Biochemist: The target is a bacterial AraC-type arabinose-binding/dimerisation domain, and the binder is a nanobody, numbered sequentially rather than by an antibody scheme.

Target: MPVHNWDKLERVALNPVITGKVVQTEKAMVARITCPVGQVNMHTHDFDQITNMLRGKMRWVIEGEGEFIVGPNDVMLMKAGLAHGGEVLEEAEYLDVFVPPRQDFSWYKQKL

Starting nanobody: EVQLVESGGGVVQPGGSLRLSCAASGFAFRYYIMYWYRQAAGIERELIASITMFGTTQYVDSVKGRFTISRDNSENTMYLQMNSLRAEDTGLYYCARPEDTGNNFVLPNGDYDDYWGQGTLVTVSS

Predicted structure:
Amino acid sequence: MPVHNWDKLERVALNPVITGKVVQTEKAMVARITCPVGQVNMHTHDFDQITNMLRGKMRWVIEGEGEFIVGPNDVMLMKAGLAHGGEVLEEAEYLDVFVPPRQDFSWYKQKL
Amino acid sequence: EVQLVESGGGVVQPGGSLRLSCAASGFAFRYYIMYWYRQAAGIERELIASITMFGTTQYVDSVKGRFTISRDNSENTMYLQMNSLRAEDTGLYYCARPEDTGNNFVLPNGDYDDYWGQGTLVTVSS
């Protein structure tokens, strides 16, 4: 089925706190995530990540690029290997695109 | 190895003040949200304050206005300034750091297998 609807997709666990909805091909994953107020610790990973903000507000650090305040309609590009993290200032909703698809979500690890 | 060492506890009278310190090592302290918890005898540990990597603070209502959490990233040290102490503030005070999660998200209210120090005892005698 090539056509999906975000409202109809099942929520899956991304970690013990955060759920989201996921679609993917062999080469890319899109996750729709709701993230409460809190912190995302600085981290790196070996996939590209593109974050499309839908609502909320975050203060974000991207290694070598500086610090940013992001809100609705902002798009962040985080190449593989760049450390990034920050603070979710208002409950946020966003689309993350991962290239290639990541396999480290709690939901995915539990199914394997 | 992650290590957290609390200090500055002691015996004070009601209305007194203490300043607690938490010396951190073994991790990039500046990038972590940090917590203060306390534990009175016979009670589970209670989160009382948190401070994000950018210095945004949160407090439980029972300490708001009396306690101030702060951090010095150059010294890898977090502090808790406790003023207007009350008998009910008596307990063992711990600093804590969240464990890493899959997408590295941590809540300001702390509830995940955190790394803890040994604690420092605060006694407010009336």
């Amino acid at each position: 089925m090539p056509v999906h609807n975000w409202d109809k997709l099942e929520r899956v666990a991304l970690n013990p706190v955060i759920t989201g909805k996921v679609v993917q091909t062999e080469k890319a994953m899109v996750a729709r995530i709701t993230c409460p107020v809190g912190q995302v610790n600085m981290h790196t990973h070996d996939f590209d990540q593109i974050t499309n903000m839908l609502r909320g507000k975050m203060r974000w650090v991207i290694e070598g690029e500086g610090e940013f305040i992001v809100g609705p309609n902002d798009v962040m590009l985080m190449k593989a290997g760049l450390a990034h993290g920050g603070e979710v200032l208002e409950e946020a909703e966003y689309l993350d695109v991962f290239v290639p698809p990541r396999q480290d979500f709690s939901w995915y690890k539990q199914k394997l | 190895e992650v290590q957290l060492v609390e200090s500055g506890g002691g015996v004070v009278q009601p209305g007194g003040s203490l300043r607690l310190s938490c010396a951190a090592s073994g991790f990039a302290f500046r990038y972590y949200i940090m917590y203060w918890y306390r534990q009175a005898a016979g009670i589970e540990r209670e989160l009382i304050a948190s401070i994000t990597m950018f210095g945004t603070t949160q407090y439980v209502d029972s300490v708001k206005g009396r306690f101030t959490i702060s951090r010095d990233n150059s010294e890898n040290t977090m502090y808790l300034q406790m003023n207007s102490l009350r008998a009910e503030d008596t307990g063992l005070y711990y600093c804590a750091r969240p464990e890493d999660t899959g997408n590295n998200f941590v809540l300001p209210n702390g509830d995940y297998d955190d790394y803890w120090g040994q604690g420092t005892l605060v006694t407010v005698s009336s």

Where do they meet?

Structural biologist: Mostly on the target's strands and adjoining loops. All three CDRs hydrogen-bond through their backbones to target Q39, while CDR2 also reaches target E87 and CDR3 lies against target V17. The structures and binding outcomes here all come from a prediction model, not from measurement.

Biochemist: What does Y31->M do in the binder's CDR1?

Structural biologist: Y31 rests against target M42, and its backbone hydrogen-bonds to target Q39. The variant is predicted to bind worse than the starting design. The model cannot place it reliably, but a flexible methionine may cover M42 less well than a flat ring.

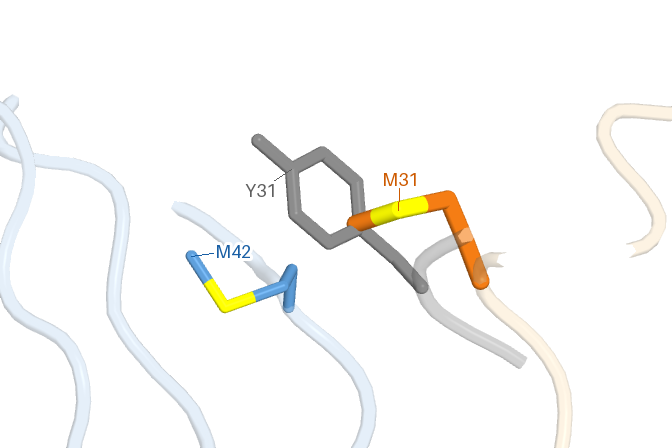
Y31->M beside target M42, with the old side chain gray, the new one orange and target residues blue. These views use one predicted model apiece and draw its polar contacts as dashes; the text goes by what most predictions agree on, which may be fewer bonds.

Biochemist: And T56->R in CDR2?

Structural biologist: T56 hydrogen-bonds to target E87. This substitution is predicted to boost binding, giving the best design so far. Arginine lies against E87 in place of that bond, and its positive charge probably suits the acidic neighbour.

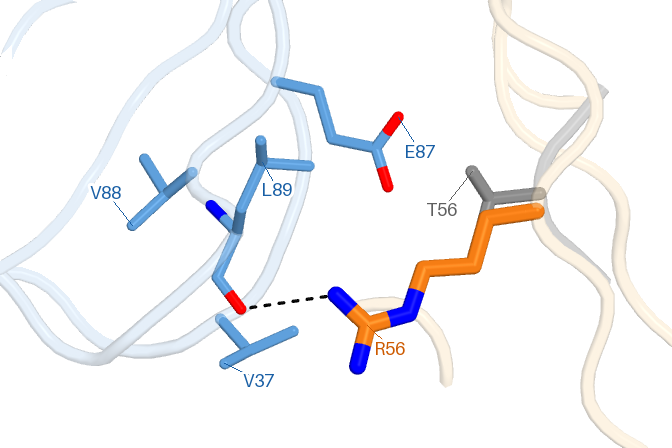
T56->R with target V37, E87, V88 and L89.

Biochemist: Keeping R56, what about T52->S with N104->P?

Structural biologist: T52 touches and hydrogen-bonds to target E87. N104, in CDR3, pairs backbone to backbone with target N41 and contacts both it and H43. The variant is far less likely to bind, by the model. No dependable arrangement emerges, and this pair alone cannot show which change matters.

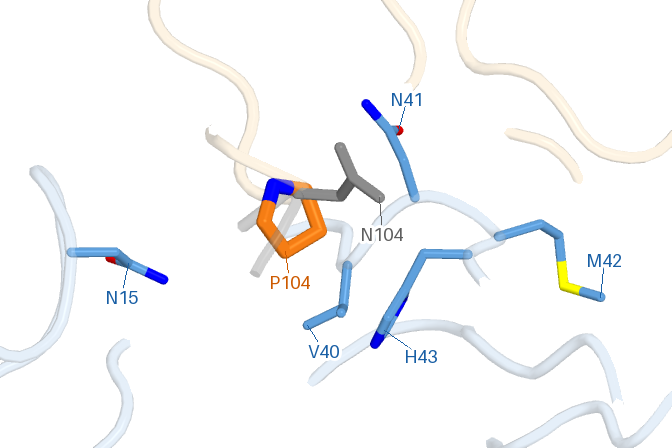
N104->P with target N15, V40, N41, M42 and H43.

Biochemist: What happens with R56->T and E99->I?

Structural biologist: R56 leans on target E87, while E99 in CDR3 has no lasting target contact. The pair is expected to hurt. Threonine regains its hydrogen bond to E87, and I99 finds no steady partner. Given the earlier comparison at position 56, losing arginine is the likelier cause.

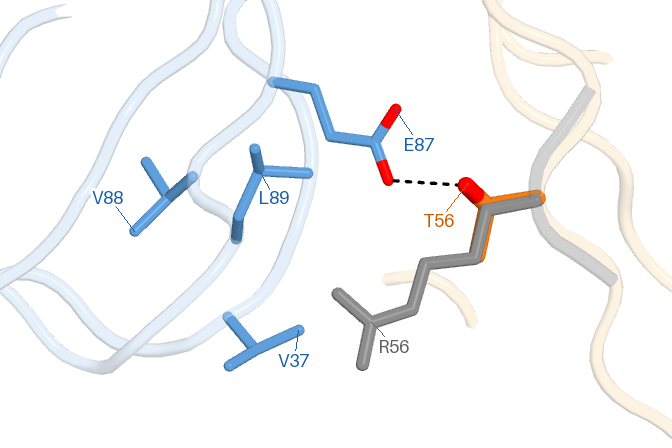
R56->T with target V37, E87, V88 and L89.

Biochemist: How does N104->P fare alone?

Structural biologist: It replaces the asparagine against target N41 and H43, and is predicted to diminish binding. Proline keeps those contacts and the backbone bond, and adds target V40. However, binder Y32, I33 and F105 lose their packing against target N41, Q39 and P36, respectively. A stiffer loop may disturb the wider fit.

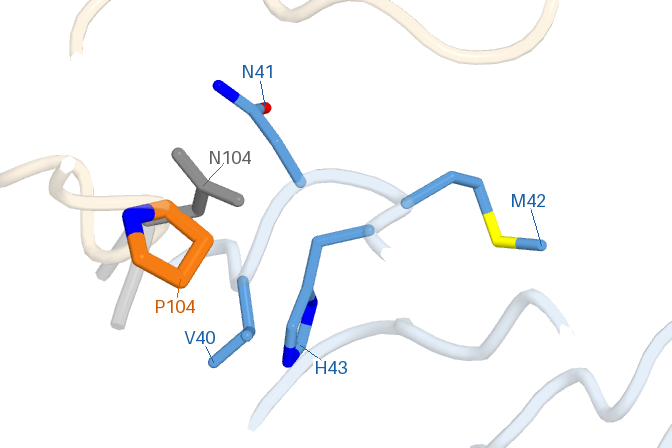
N104->P with target V40, N41, M42 and H43.

Biochemist: And T52->S alone?

Structural biologist: T52 offers target E87 both a hydrogen bond and close packing. The serine variant is predicted to bind worse. The bond survives, but the packing goes, as does that of binder N104 against target N41. Threonine's methyl group seems to matter, and the separate costs at positions 52 and 104 plausibly explain their larger cost together.

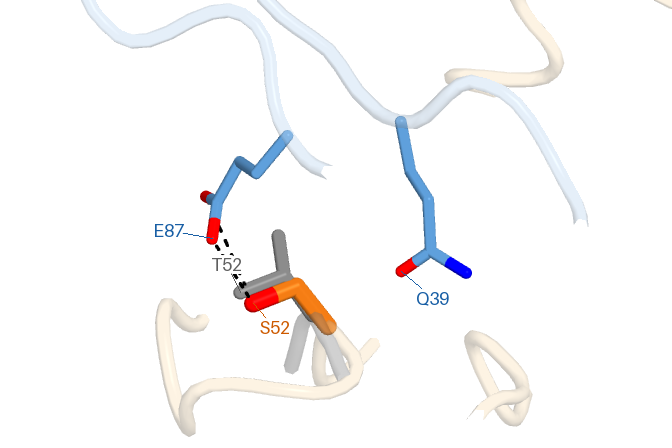
T52->S with target Q39 and E87.

Biochemist: What about F54->P in CDR2?

Structural biologist: F54 spreads across target R59, V61, E67, G86 and E87. Proline is predicted to diminish binding sharply. The model finds no convincing placement, so the reason is uncertain: besides removing the aromatic ring, proline may force an unsuitable bend on the loop.

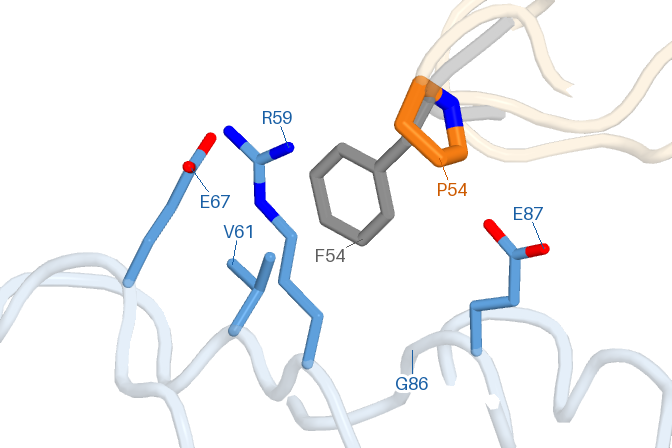
F54->P, overlaid on the earlier design's pose, with target R59, V61, E67, G86 and E87.

Biochemist: Suppose the binder takes I33->T and V106->S?

Structural biologist: Both original residues hydrogen-bond to target Q39 through their backbones, and binder I33 also presses against it. This variant is predicted to bind much worse, with no trustworthy contacts to inspect. Smaller polar side chains may support those backbone bonds poorly, though neither substitution can be singled out.

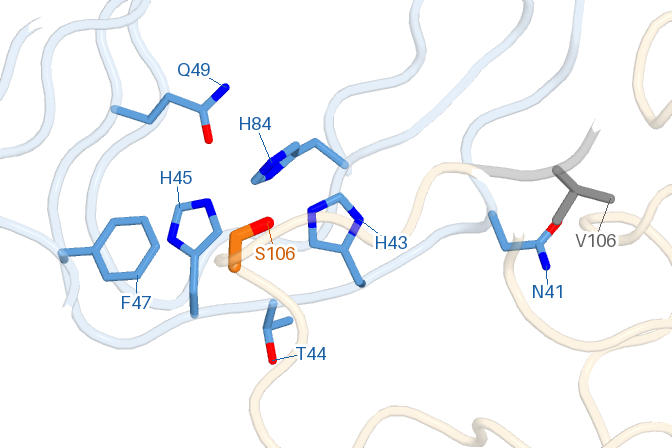
V106->S, overlaid on the earlier design's pose, with target N41, H43, T44, H45, F47, Q49 and H84.

Biochemist: What do F54->R and P108->V do together?

Structural biologist: F54 covers the patch around target V61, while P108 in CDR3 only grazes target V37 and G38. The combination is expected to hurt badly, and its position on the target is unresolved. Arginine might be repelled by target R59, but replacing proline could also alter CDR3.

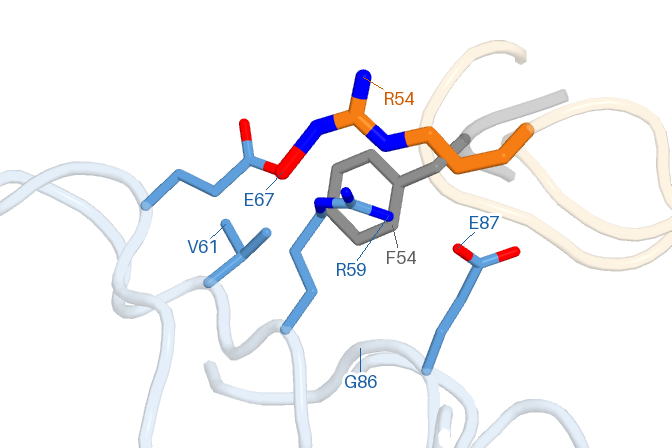
F54->R with target R59, V61, E67, G86 and E87.

Biochemist: And R56->E?

Structural biologist: R56 sits against target E87. With glutamate, the nanobody is far less likely to bind, by the model. There is no reliable complex, but repulsion from E87 would fit the predicted order at this position: positive arginine, then neutral threonine, then negative glutamate.

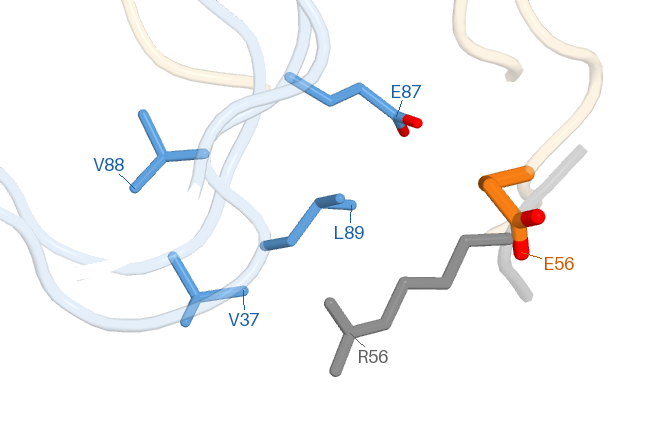
R56->E with target V37, E87, V88 and L89.

Biochemist: How about F54->G with E99->M?

Structural biologist: F54 spans the patch from target R59 to E87, and E99 has no regular partner on the target. Predicted binding is about unchanged, and the variant is not carried forward. The nanobody shifts, and the G54 backbone hydrogen-bonds to target E87, while M99 stays unengaged. Binder Y31 picks up target V61 and E67, and binder Y32 trades target N41 for M42, though binder R56 and N104 lose packing. The rearrangement may compensate for the missing ring, so phenylalanine is apparently not indispensable here.

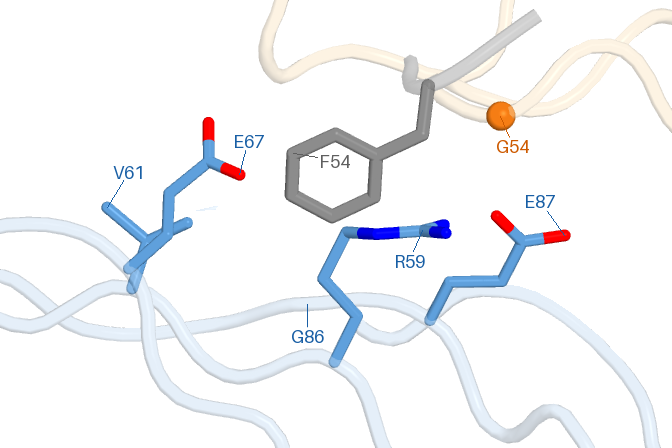
F54->G with target R59, V61, E67, G86 and E87.

Biochemist: What does V106->Y do in CDR3?

Structural biologist: V106 contributes a backbone-to-backbone hydrogen bond with target Q39. Tyrosine is expected to help, and this becomes the best design so far. It keeps the bond and adds packing against target N41, although binder F54 loses touch with target G86. The larger side chain probably covers surface that valine cannot reach.

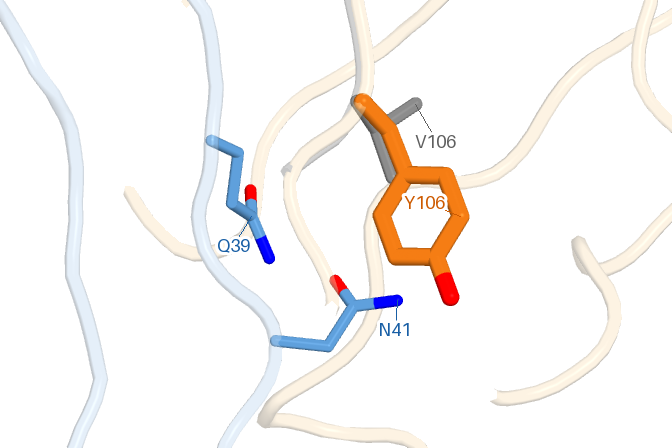
V106->Y with target Q39 and N41.

Biochemist: With Y106 in place, what about Y31->T and R56->A?

Structural biologist: Y31 contacts target M42 and bonds to Q39. R56 now forms a salt bridge with target E87 and also touches L89. The variant is predicted to bind far worse, and the model cannot settle on a complex. Losing an aromatic contact and a charge pair could explain this, but their shares are unknown.

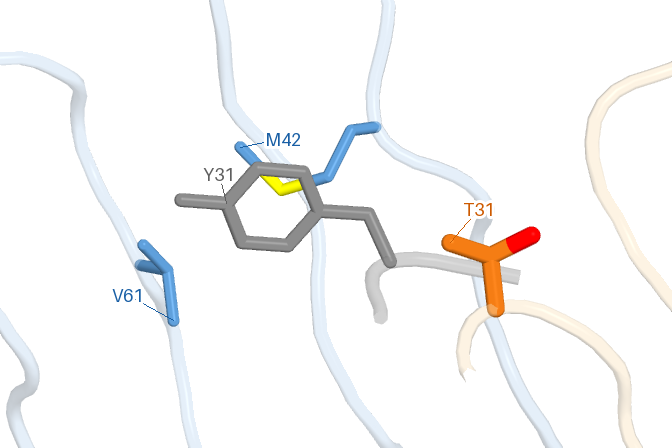
Y31->T with target M42 and V61.

Biochemist: And Y106->F with L107->Q?

Structural biologist: Y106 bonds to the backbone of target Q39 and rests on N41, while L107 covers target V17 and P36. Together the substitutions are predicted to diminish binding. F106 touches target G38 instead of its former partners, Q107 retains only V17, and binder I33 loses a backbone hydrogen bond to target N41. Either the missing hydroxyl or a polar amide on a hydrophobic patch could be responsible.

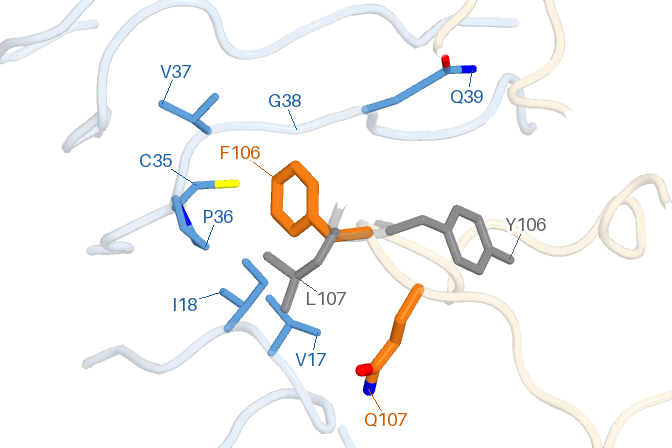
Y106->F and L107->Q with target V17, I18 and C35 through Q39.

Biochemist: What happens with N103->F and P108->L?

Structural biologist: N103 touches and hydrogen-bonds to target N15, and P108 just brushes target V37 and G38. This variant is predicted to bind better and becomes the best design so far. F103 gives up the hydrogen bond but nestles among the target's L14, N15, I18, I33 and F105. L108 makes fuller contact with target V37 and G38. Both plausibly bury more hydrophobic surface, so neither gets sole credit.

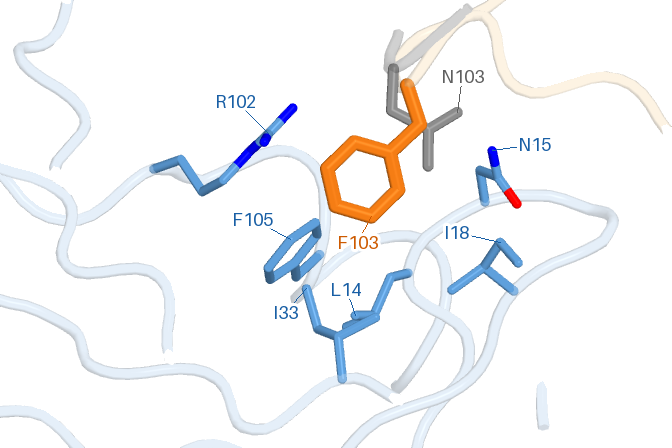
N103->F with target L14, N15, I18, I33, R102 and F105.

Biochemist: On that background, what does L107->V do?

Structural biologist: L107 lies over target V17 and P36. Valine is expected to hurt greatly. It only skims target V17, P36, V37 and G38, while binder F103 loses target I33 and binder L108 loses target V37. The shorter, beta-branched side chain may unseat this stretch of CDR3.

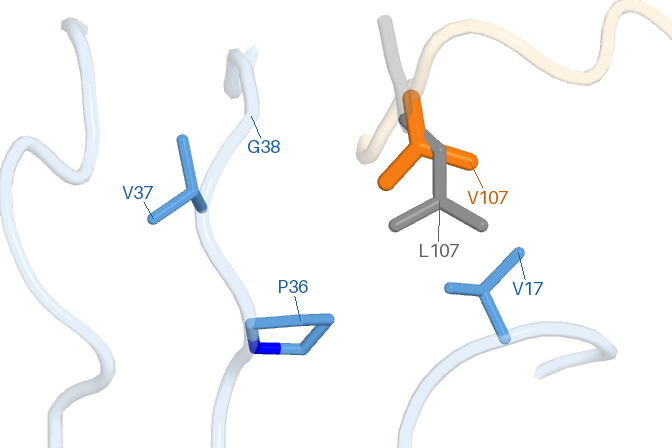
L107->V with target V17, P36, V37 and G38.

Biochemist: Which design comes out best overall?

Structural biologist: The one carrying T56->R, N103->F, V106->Y and P108->L. It is predicted to bind far better than the starting nanobody, and the model is confident in its interface.

Final nanobody: EVQLVESGGGVVQPGGSLRLSCAASGFAFRYYIMYWYRQAAGIERELIASITMFGRTQYVDSVKGRFTISRDNSENTMYLQMNSLRAEDTGLYYCARPEDTGFNFYLLNGDYDDYWGQGTLVTVSS

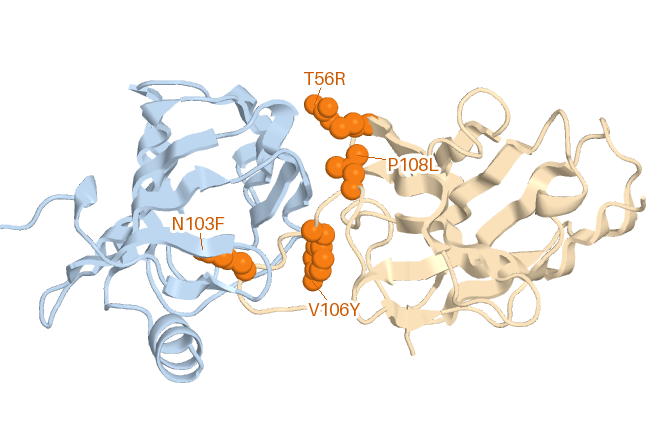
The whole final complex, with the target pale blue, the binder pale orange and side chains that differ from the start as orange spheres.

Biochemist: So what does this target want from a binder?

Structural biologist: The predictions favor backbone hydrogen bonds to target Q39 and N41, made by binder positions 31, 33, 53, 104 and 106, surrounded by substantial side chains. In CDR3, that means tyrosine at 106 against target N41, leucine at 107 over target V17 and P36, and the binder's unvaried F105 alongside. Phenylalanine at 103 and leucine at 108 are favored as a pair, reaching hydrophobic surface around target I18 and V37.

Around target E87, the model prefers threonine at binder position 52 and positively charged arginine at 56. In CDR1, it prefers tyrosine at 31 against target M42. Binder F54 covers a broad patch, although a glycine-containing variant fares similarly with a shifted fit.

The predictions argue against negative charge at binder position 56, proline at 54 or 104, methionine at 31, and trimming the side chains at 52 or 107, where even a conservative substitution costs modelled contacts elsewhere in the interface.